Designing a nanobody against a DUF1795 protein

The target is a DUF1795 domain-containing protein from the bacterial family Burkholderiaceae.

Target sequence: MYRIQEGTLSIPEEWIDKTMNVFVSASTGTEGVSFVVTRESLPWGMRFDEYTANEVQKLAKQMPDYQLIGGEPAEVNGRAAYTHEYRWKNNGMPLHQLLTMVEYGKRVLMLTFTVPGSLSDTQRVQVRQIVESLELNAPN

Starting nanobody: QLQLVESGGGLVQAGGSLRLSCTASGSADQMGWFRQGPGKEREFVAVIMYDGVTTYYVDSVKGRFTISRDNAKNTLYLQMNSLKSEDTAVYYCAALRSGIGDFEYWGKGTRVTVSS

Backbone model:
Amino acid sequence: MYRIQEGTLSIPEEWIDKTMNVFVSASTGTEGVSFVVTRESLPWGMRFDEYTANEVQKLAKQMPDYQLIGGEPAEVNGRAAYTHEYRWKNNGMPLHQLLTMVEYGKRVLMLTFTVPGSLSDTQRVQVRQIVESLELNAPN
Amino acid sequence: QLQLVESGGGLVQAGGSLRLSCTASGSADQMGWFRQGPGKEREFVAVIMYDGVTTYYVDSVKGRFTISRDNAKNTLYLQMNSLKSEDTAVYYCAALRSGIGDFEYWGKGTRVTVSS
């Protein structure tokens, strides 16, 4: 039995849950602004700091026109986290992303804030507030 | 119940190569190899995620061993090159079905002996 917000359904046990939570801004003048929550499994035996370093390298190698803005360790809801800020172009469209990776037991929560063009200082404060509002249940 | 069956073990000279296989009765998020040498505790060797590209290895095998998987066949592989006597062990296939916790399913193992 698999639970969604509206109820339950039967999903085969061997199927992999790739749930995403996607939020798009409805505010005036914010077309293309989004906040996305995804979940990755931490490979067995890999430390969180190793995982985040590998993810940063992967992004830097794979994203067209990638430009590093910054990256640093953080803490979210008492858990280890890492922030990574960068720009890149998706089919010529400039995107500015702030990625917060949060350790959650054997999972990593990936919190991605995306803005077309460039992230403003106001938007940096907004995404920080959203991420800091996270309250996590104990990992099962 | 996920069943795992290893094959491909045997006797090989130091510096040689060997490829292990593990056929699973179904899919799993993480699949990995562990080994237990004579008089030693079971140790982690390598893991591969369902995407088939995200991997992690114990330091002692990096550059020599390559883990891979074929999701269509539910089969896990370990290509072992430049084998050393310290690689002598029983190798176990392991699977973690949902991506949370420790490995839940284990094969019976396949023996690898590296002679000098």

The site on the target is mostly loops. One stretch, I11 to D17, is rich in acidic residues. Another, L42 to M46, is largely nonpolar, with S41 on the preceding strand and E50 on a nearby helix. The basic pair K106 and R107, together with Y2 and N140, completes the site. Both chains are numbered sequentially, with no antibody numbering scheme.

Each candidate makes one swap in the running best, initially the starting nanobody, and is compared with it. All structures and binding effects here are computed, and would need experiments to confirm them.

1. Binding to the target under G99L is predicted to be impaired. The binder's G99, in CDR3, only grazes the target's S41 and K106, and with leucine there the complex cannot be placed reliably. The loop may need glycine's small size or backbone freedom, and G99 stays.

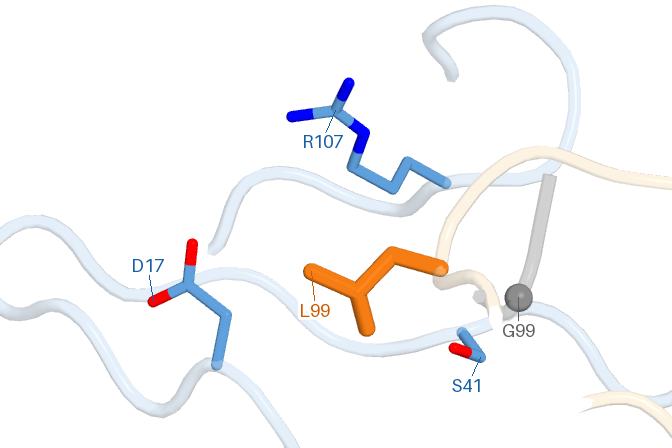
G99L is shown with the old residue in gray, the new side chain in orange, and the target's D17, S41 and R107 in blue. Dashes in these pictures mark polar contacts in a single prediction; some don't hold up in repeat predictions, and the text doesn't count them.

2. With Q30G, the binder is expected to bind less tightly. Its Q30, in CDR1, hydrogen-bonds to the backbone of the target's L42 and W44 and rests against P43 between them. Glycine has no side chain to do either job, which probably explains why no dependable binding arrangement emerges. The swap is dropped.

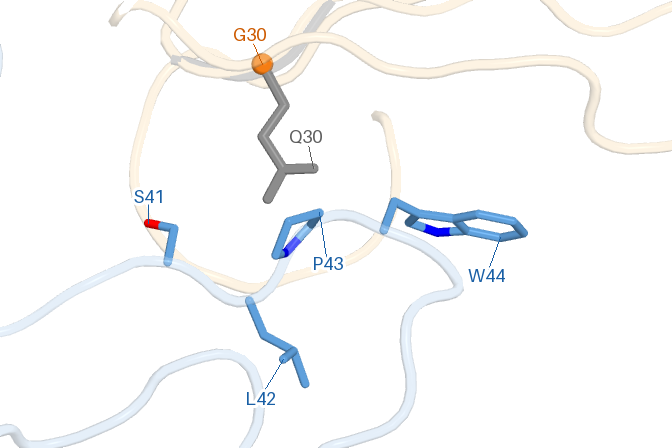
Q30G is laid onto the earlier design's pose, beside the target's S41, L42, P43 and W44.

3. If we introduce Y56Q, what we see in the prediction is looser binding. The binder's Y56, at the edge of CDR2, lies against the target's G45, M46 and E50 and hydrogen-bonds to that glutamate. With glutamine, the binder's placement is uncertain. An amide can still form hydrogen bonds, so the missing ring is a plausible cause. Tyrosine stays.

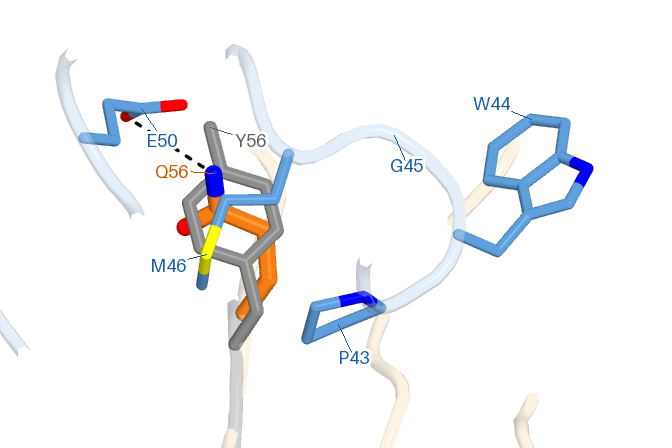
Y56Q is shown with the target's P43 to M46 and E50.

4. Binding-wise, the Y50R variant is predicted to be about unchanged. The binder's Y50, in CDR2, leans on the target's I16, and arginine does the same, perhaps because its hydrocarbon stem can stand in for the ring. With no clear gain, the running best keeps tyrosine.

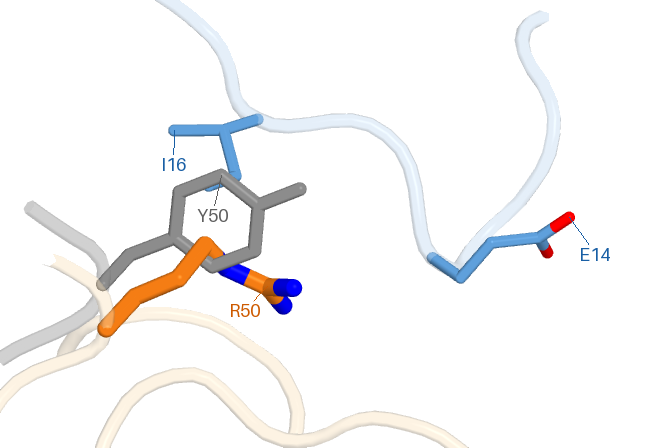
Y50R is shown near the target's E14 and I16.

5. We try V47I; binding to the target drops, per the model. The binder's framework residue V47 sits against the target's P43, while the isoleucine variant has no well-defined fit. Isoleucine is also nonpolar and only one carbon larger, so space here may be tight. Valine is kept.

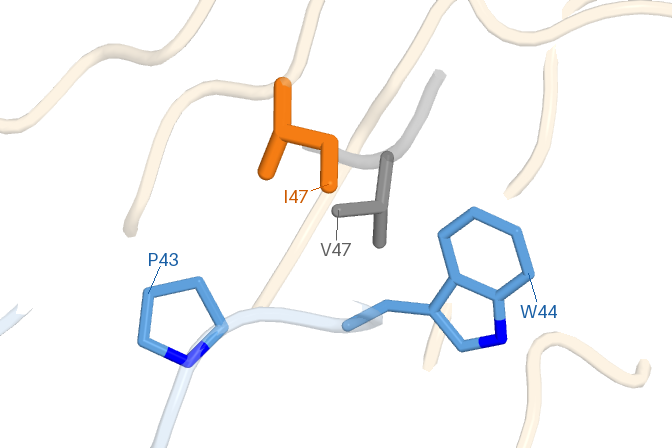
V47I is shown beside the target's P43 and W44.

6. Modelled binding to the target under Y56V is impaired. Valine is short and has no hydroxyl, so it probably can neither cover the target's G45 and M46 nor reach its E50 as tyrosine does. Its own contacts cannot be assigned reliably, and the candidate is set aside.

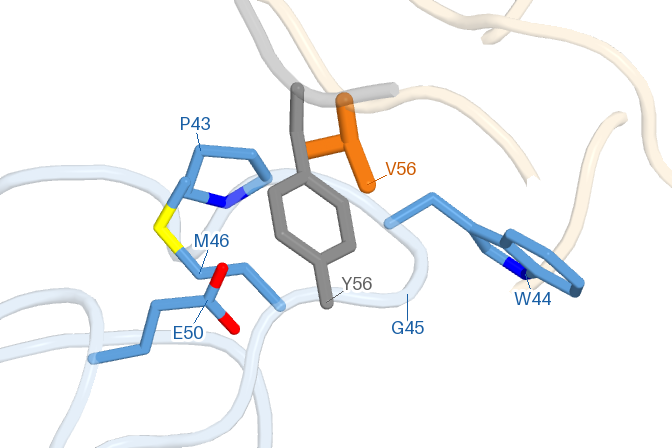
Y56V is shown with the target's P43 to M46 and E50.

7. With D29E, the binder is expected to bind more tightly. Its D29, in CDR1, hydrogen-bonds to the target's S41. Glutamate keeps that bond and also meets the target's I16. The extra methylene seems to add reach and nonpolar contact while preserving the charge. This candidate becomes the running best.

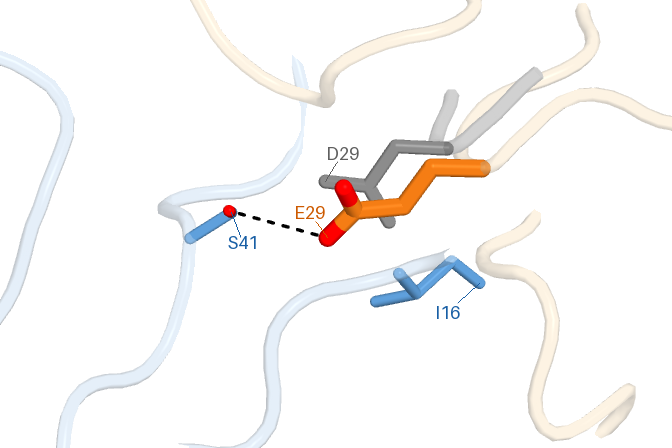
D29E is shown with the target's I16 and S41.

8. If we introduce S98L, what we see is much looser predicted binding. The binder's S98, in CDR3, has no lasting contact with the target, and the leucine variant cannot be docked with confidence. The contacts do not explain so large a loss, though the loop as it stands may accommodate the bulk poorly. The swap is not taken.

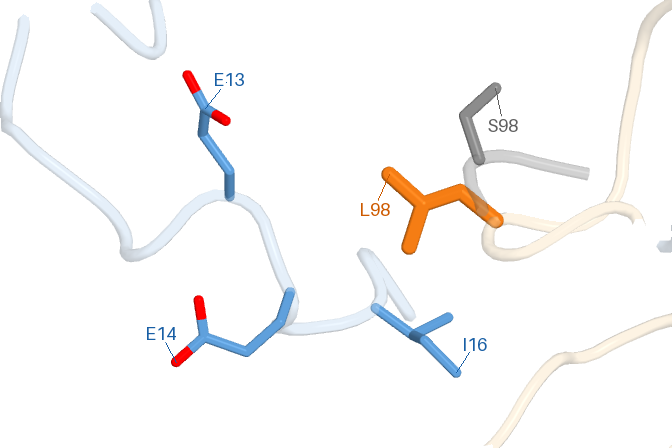
S98L is shown near the target's E13, E14 and I16.

9. Binding-wise, the Y56T variant is predicted to be severely impaired. Tyrosine's contacts with the target's G45, M46 and E50 give way to an uncertain arrangement. Threonine has a hydroxyl too, but holds it close to the backbone, which suggests that the group is of little use without the ring that positions it. Tyrosine stays.

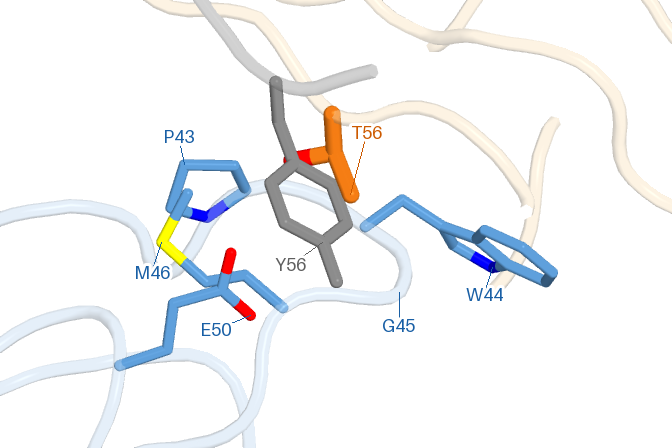
Y56T is shown with the target's P43 to M46 and E50.

10. We try T55L; computed binding to the target drops. At this CDR2 position, threonine and leucine alike only brush the target's M46. The binder's neighboring T54 even gains a contact with the target's P43, so the contacts leave the loss unexplained. An added contact need not mean a better design, and threonine is kept.

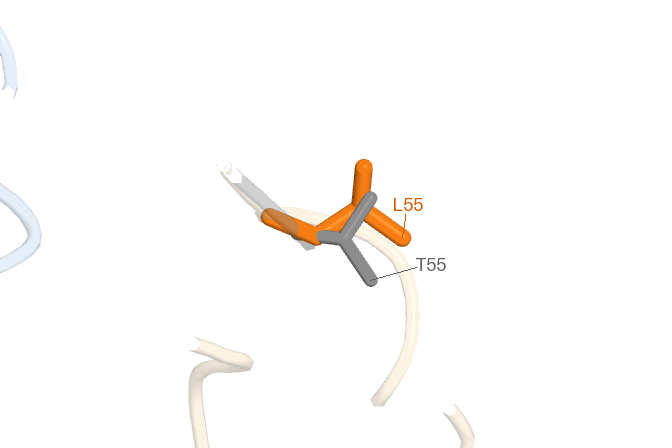
T55L is shown with no target residue close enough to be drawn.

11. Binding to the target under Y56D is predicted to be greatly impaired. Aspartate removes the ring that covers the target's G45 and M46, and may bring a negative charge near its E50. Repulsion is only a guess, since the variant's position on the target is unresolved and neutral replacements also lose ground. The running best is unchanged.

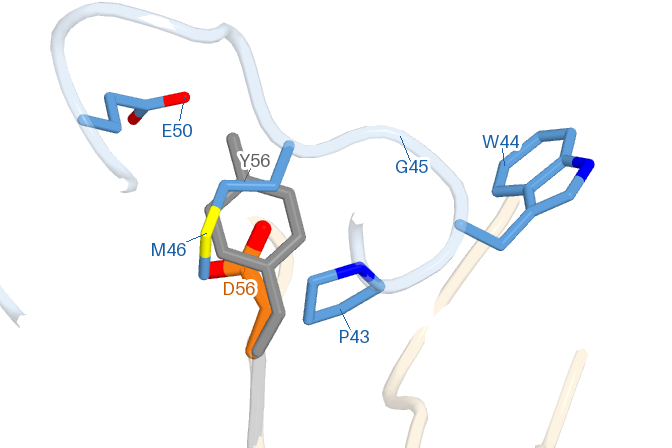
Y56D is laid onto the earlier design's pose, beside the target's P43 to M46 and E50.

12. With Q30I, the binder is expected to bind far less tightly. Isoleucine offers nonpolar bulk but cannot make glutamine's side-chain hydrogen bonds to the backbone of the target's L42 and W44, and no trustworthy fit is found. Taken with Q30G, this points to the amide as the likely requirement. Glutamine stays.

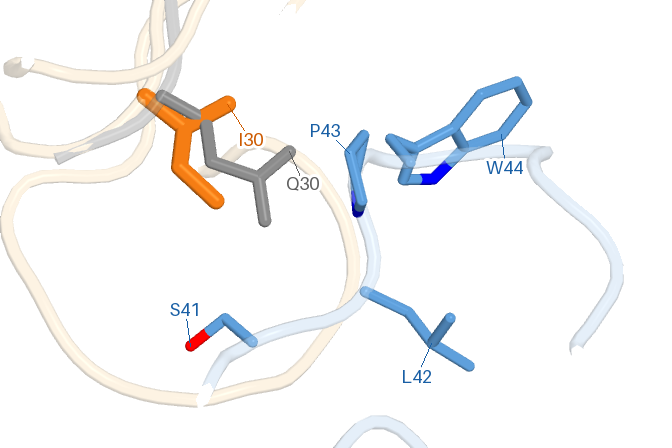
Q30I is laid onto the earlier design's pose, beside the target's S41, L42, P43 and W44.

13. If we introduce Y56M, the model shows much looser binding. Methionine is long and nonpolar, but lacks both tyrosine's flat face for the target's G45 and M46 and its hydroxyl for the target's E50. The new contacts are unclear, and length with hydrophobicity appears insufficient. The swap is dropped.

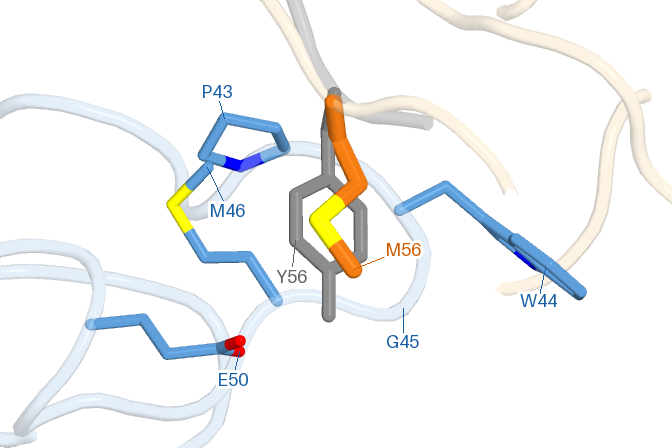
Y56M is shown with the target's P43 to M46 and E50.

14. Binding-wise, the I100P variant is predicted to be improved. The binder's I100, in CDR3, rests on the target's R107, whereas proline meets both that residue and the adjacent K106. Proline also restricts the backbone, so it may hold the loop in a useful shape. The running best now carries D29E and I100P.

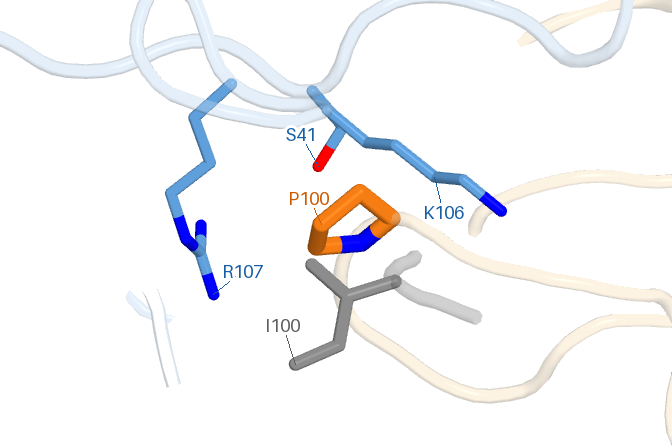
I100P is shown with the target's S41, K106 and R107.

15. We try P100Q; binding to the target drops, per the model. Glutamine lies against the target's K106 and R107 just as proline does, so the contact partners do not account for the difference. The result fits the idea that proline contributes through loop shape, and proline stays.

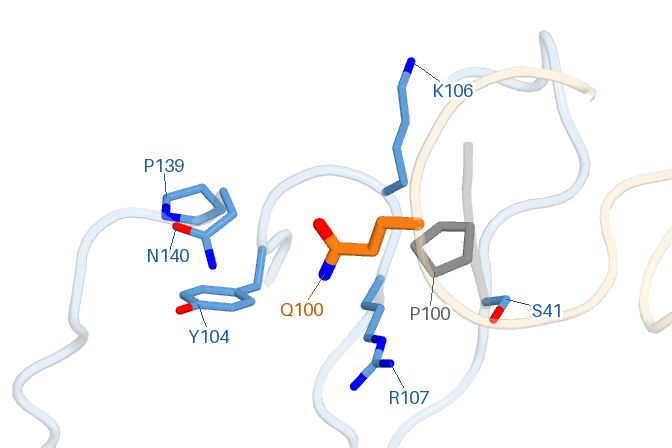
P100Q is shown with the target's S41, Y104, K106, R107, P139 and N140.

16. Binding to the target under S98L, now made alongside the binder's P100, is predicted to be improved. Here serine only skims the target's E13 and W15, while leucine settles against the target's S41, K106 and R107, plausibly using the hydrocarbon stems of the two basic residues. The whole binder shifts: its Q30, F44 and V47 pick up contacts with the target's P43, G45 and W44, respectively. In exchange, its M49 leaves the target's S41, its Y50 leaves the target's I16, and its T54 loses a hydrogen bond to the target's K58. Only I100P separates this design from candidate 8, so proline apparently changes what the loop can accommodate. S98L joins the running best.

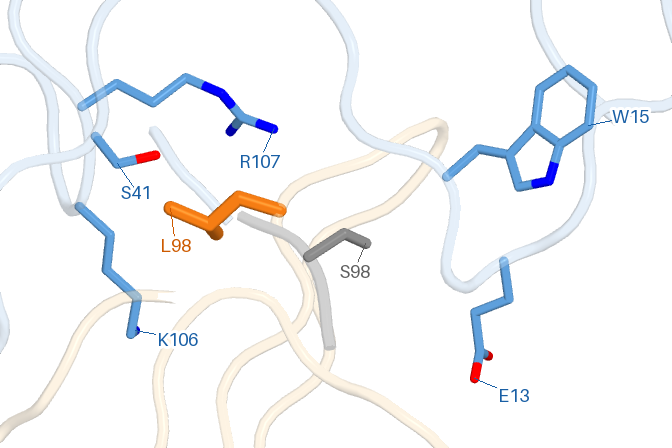
S98L is shown with the target's E13, W15, S41, K106 and R107.

17. With Y50W, the binder is expected to bind less tightly. In the shifted arrangement, the binder's Y50 has no persistent partner, and the larger tryptophan restores contact with the target's I16. That contact does not explain the loss, though fitting a bigger ring may carry a cost elsewhere. Tyrosine is kept.

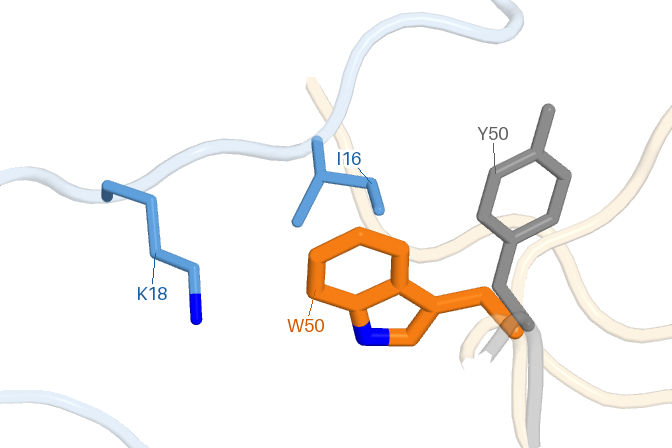
Y50W is shown near the target's I16 and K18.

The best design overall is candidate 16, which carries D29E, S98L and I100P. It is predicted to bind far better than the starting nanobody, with moderate confidence in the modelled interface.

Final sequence: QLQLVESGGGLVQAGGSLRLSCTASGSAEQMGWFRQGPGKEREFVAVIMYDGVTTYYVDSVKGRFTISRDNAKNTLYLQMNSLKSEDTAVYYCAALRLGPGDFEYWGKGTRVTVSS

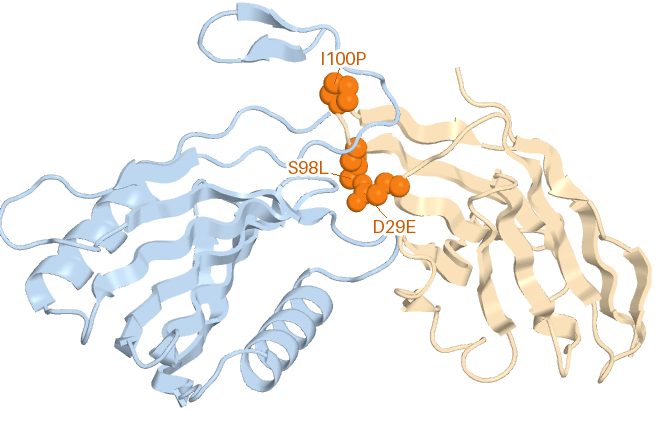
The whole final complex is shown with the target in pale blue, the binder in pale orange, and the side chains changed by D29E, S98L and I100P as orange spheres.

What does this target want from a binder? The predictions favor, first, a close fit around the target's L42 to M46 loop. In the final model, the target's W44 is contacted by the binder's F34, F44, V47, A94, L96, E104 and W106, a mostly nonpolar set. Of these only V47 is varied, and it is preferred to the larger isoleucine. Binder position 30 favors glutamine, whose amide bonds to the loop's backbone. Binder position 56 favors tyrosine, which covers the target's G45 and M46 and hydrogen-bonds to its E50.

Second, the predictions favor glutamate at binder position 29, long enough to reach both S41 and I16 on the target, and a CDR3 that pairs leucine at 98 with proline at 100. In the final model, the binder's L98 lies against the target's S41, K106 and R107, while its P100 now sits by the target's Y2, I11, P12 and E13. Complementary charges surround them: the binder's R97, D102 and E104 form salt bridges with the target's E13, R107 and K106, respectively, although no swap tests these pairs.

The predictions argue against giving up the binder's Q30 amide or Y56 ring, and against leucine at its positions 55 and 99, tryptophan at 50, or glutamine in place of P100. They also disfavor leucine at 98 while isoleucine remains at 100, so those two CDR3 positions are best chosen together.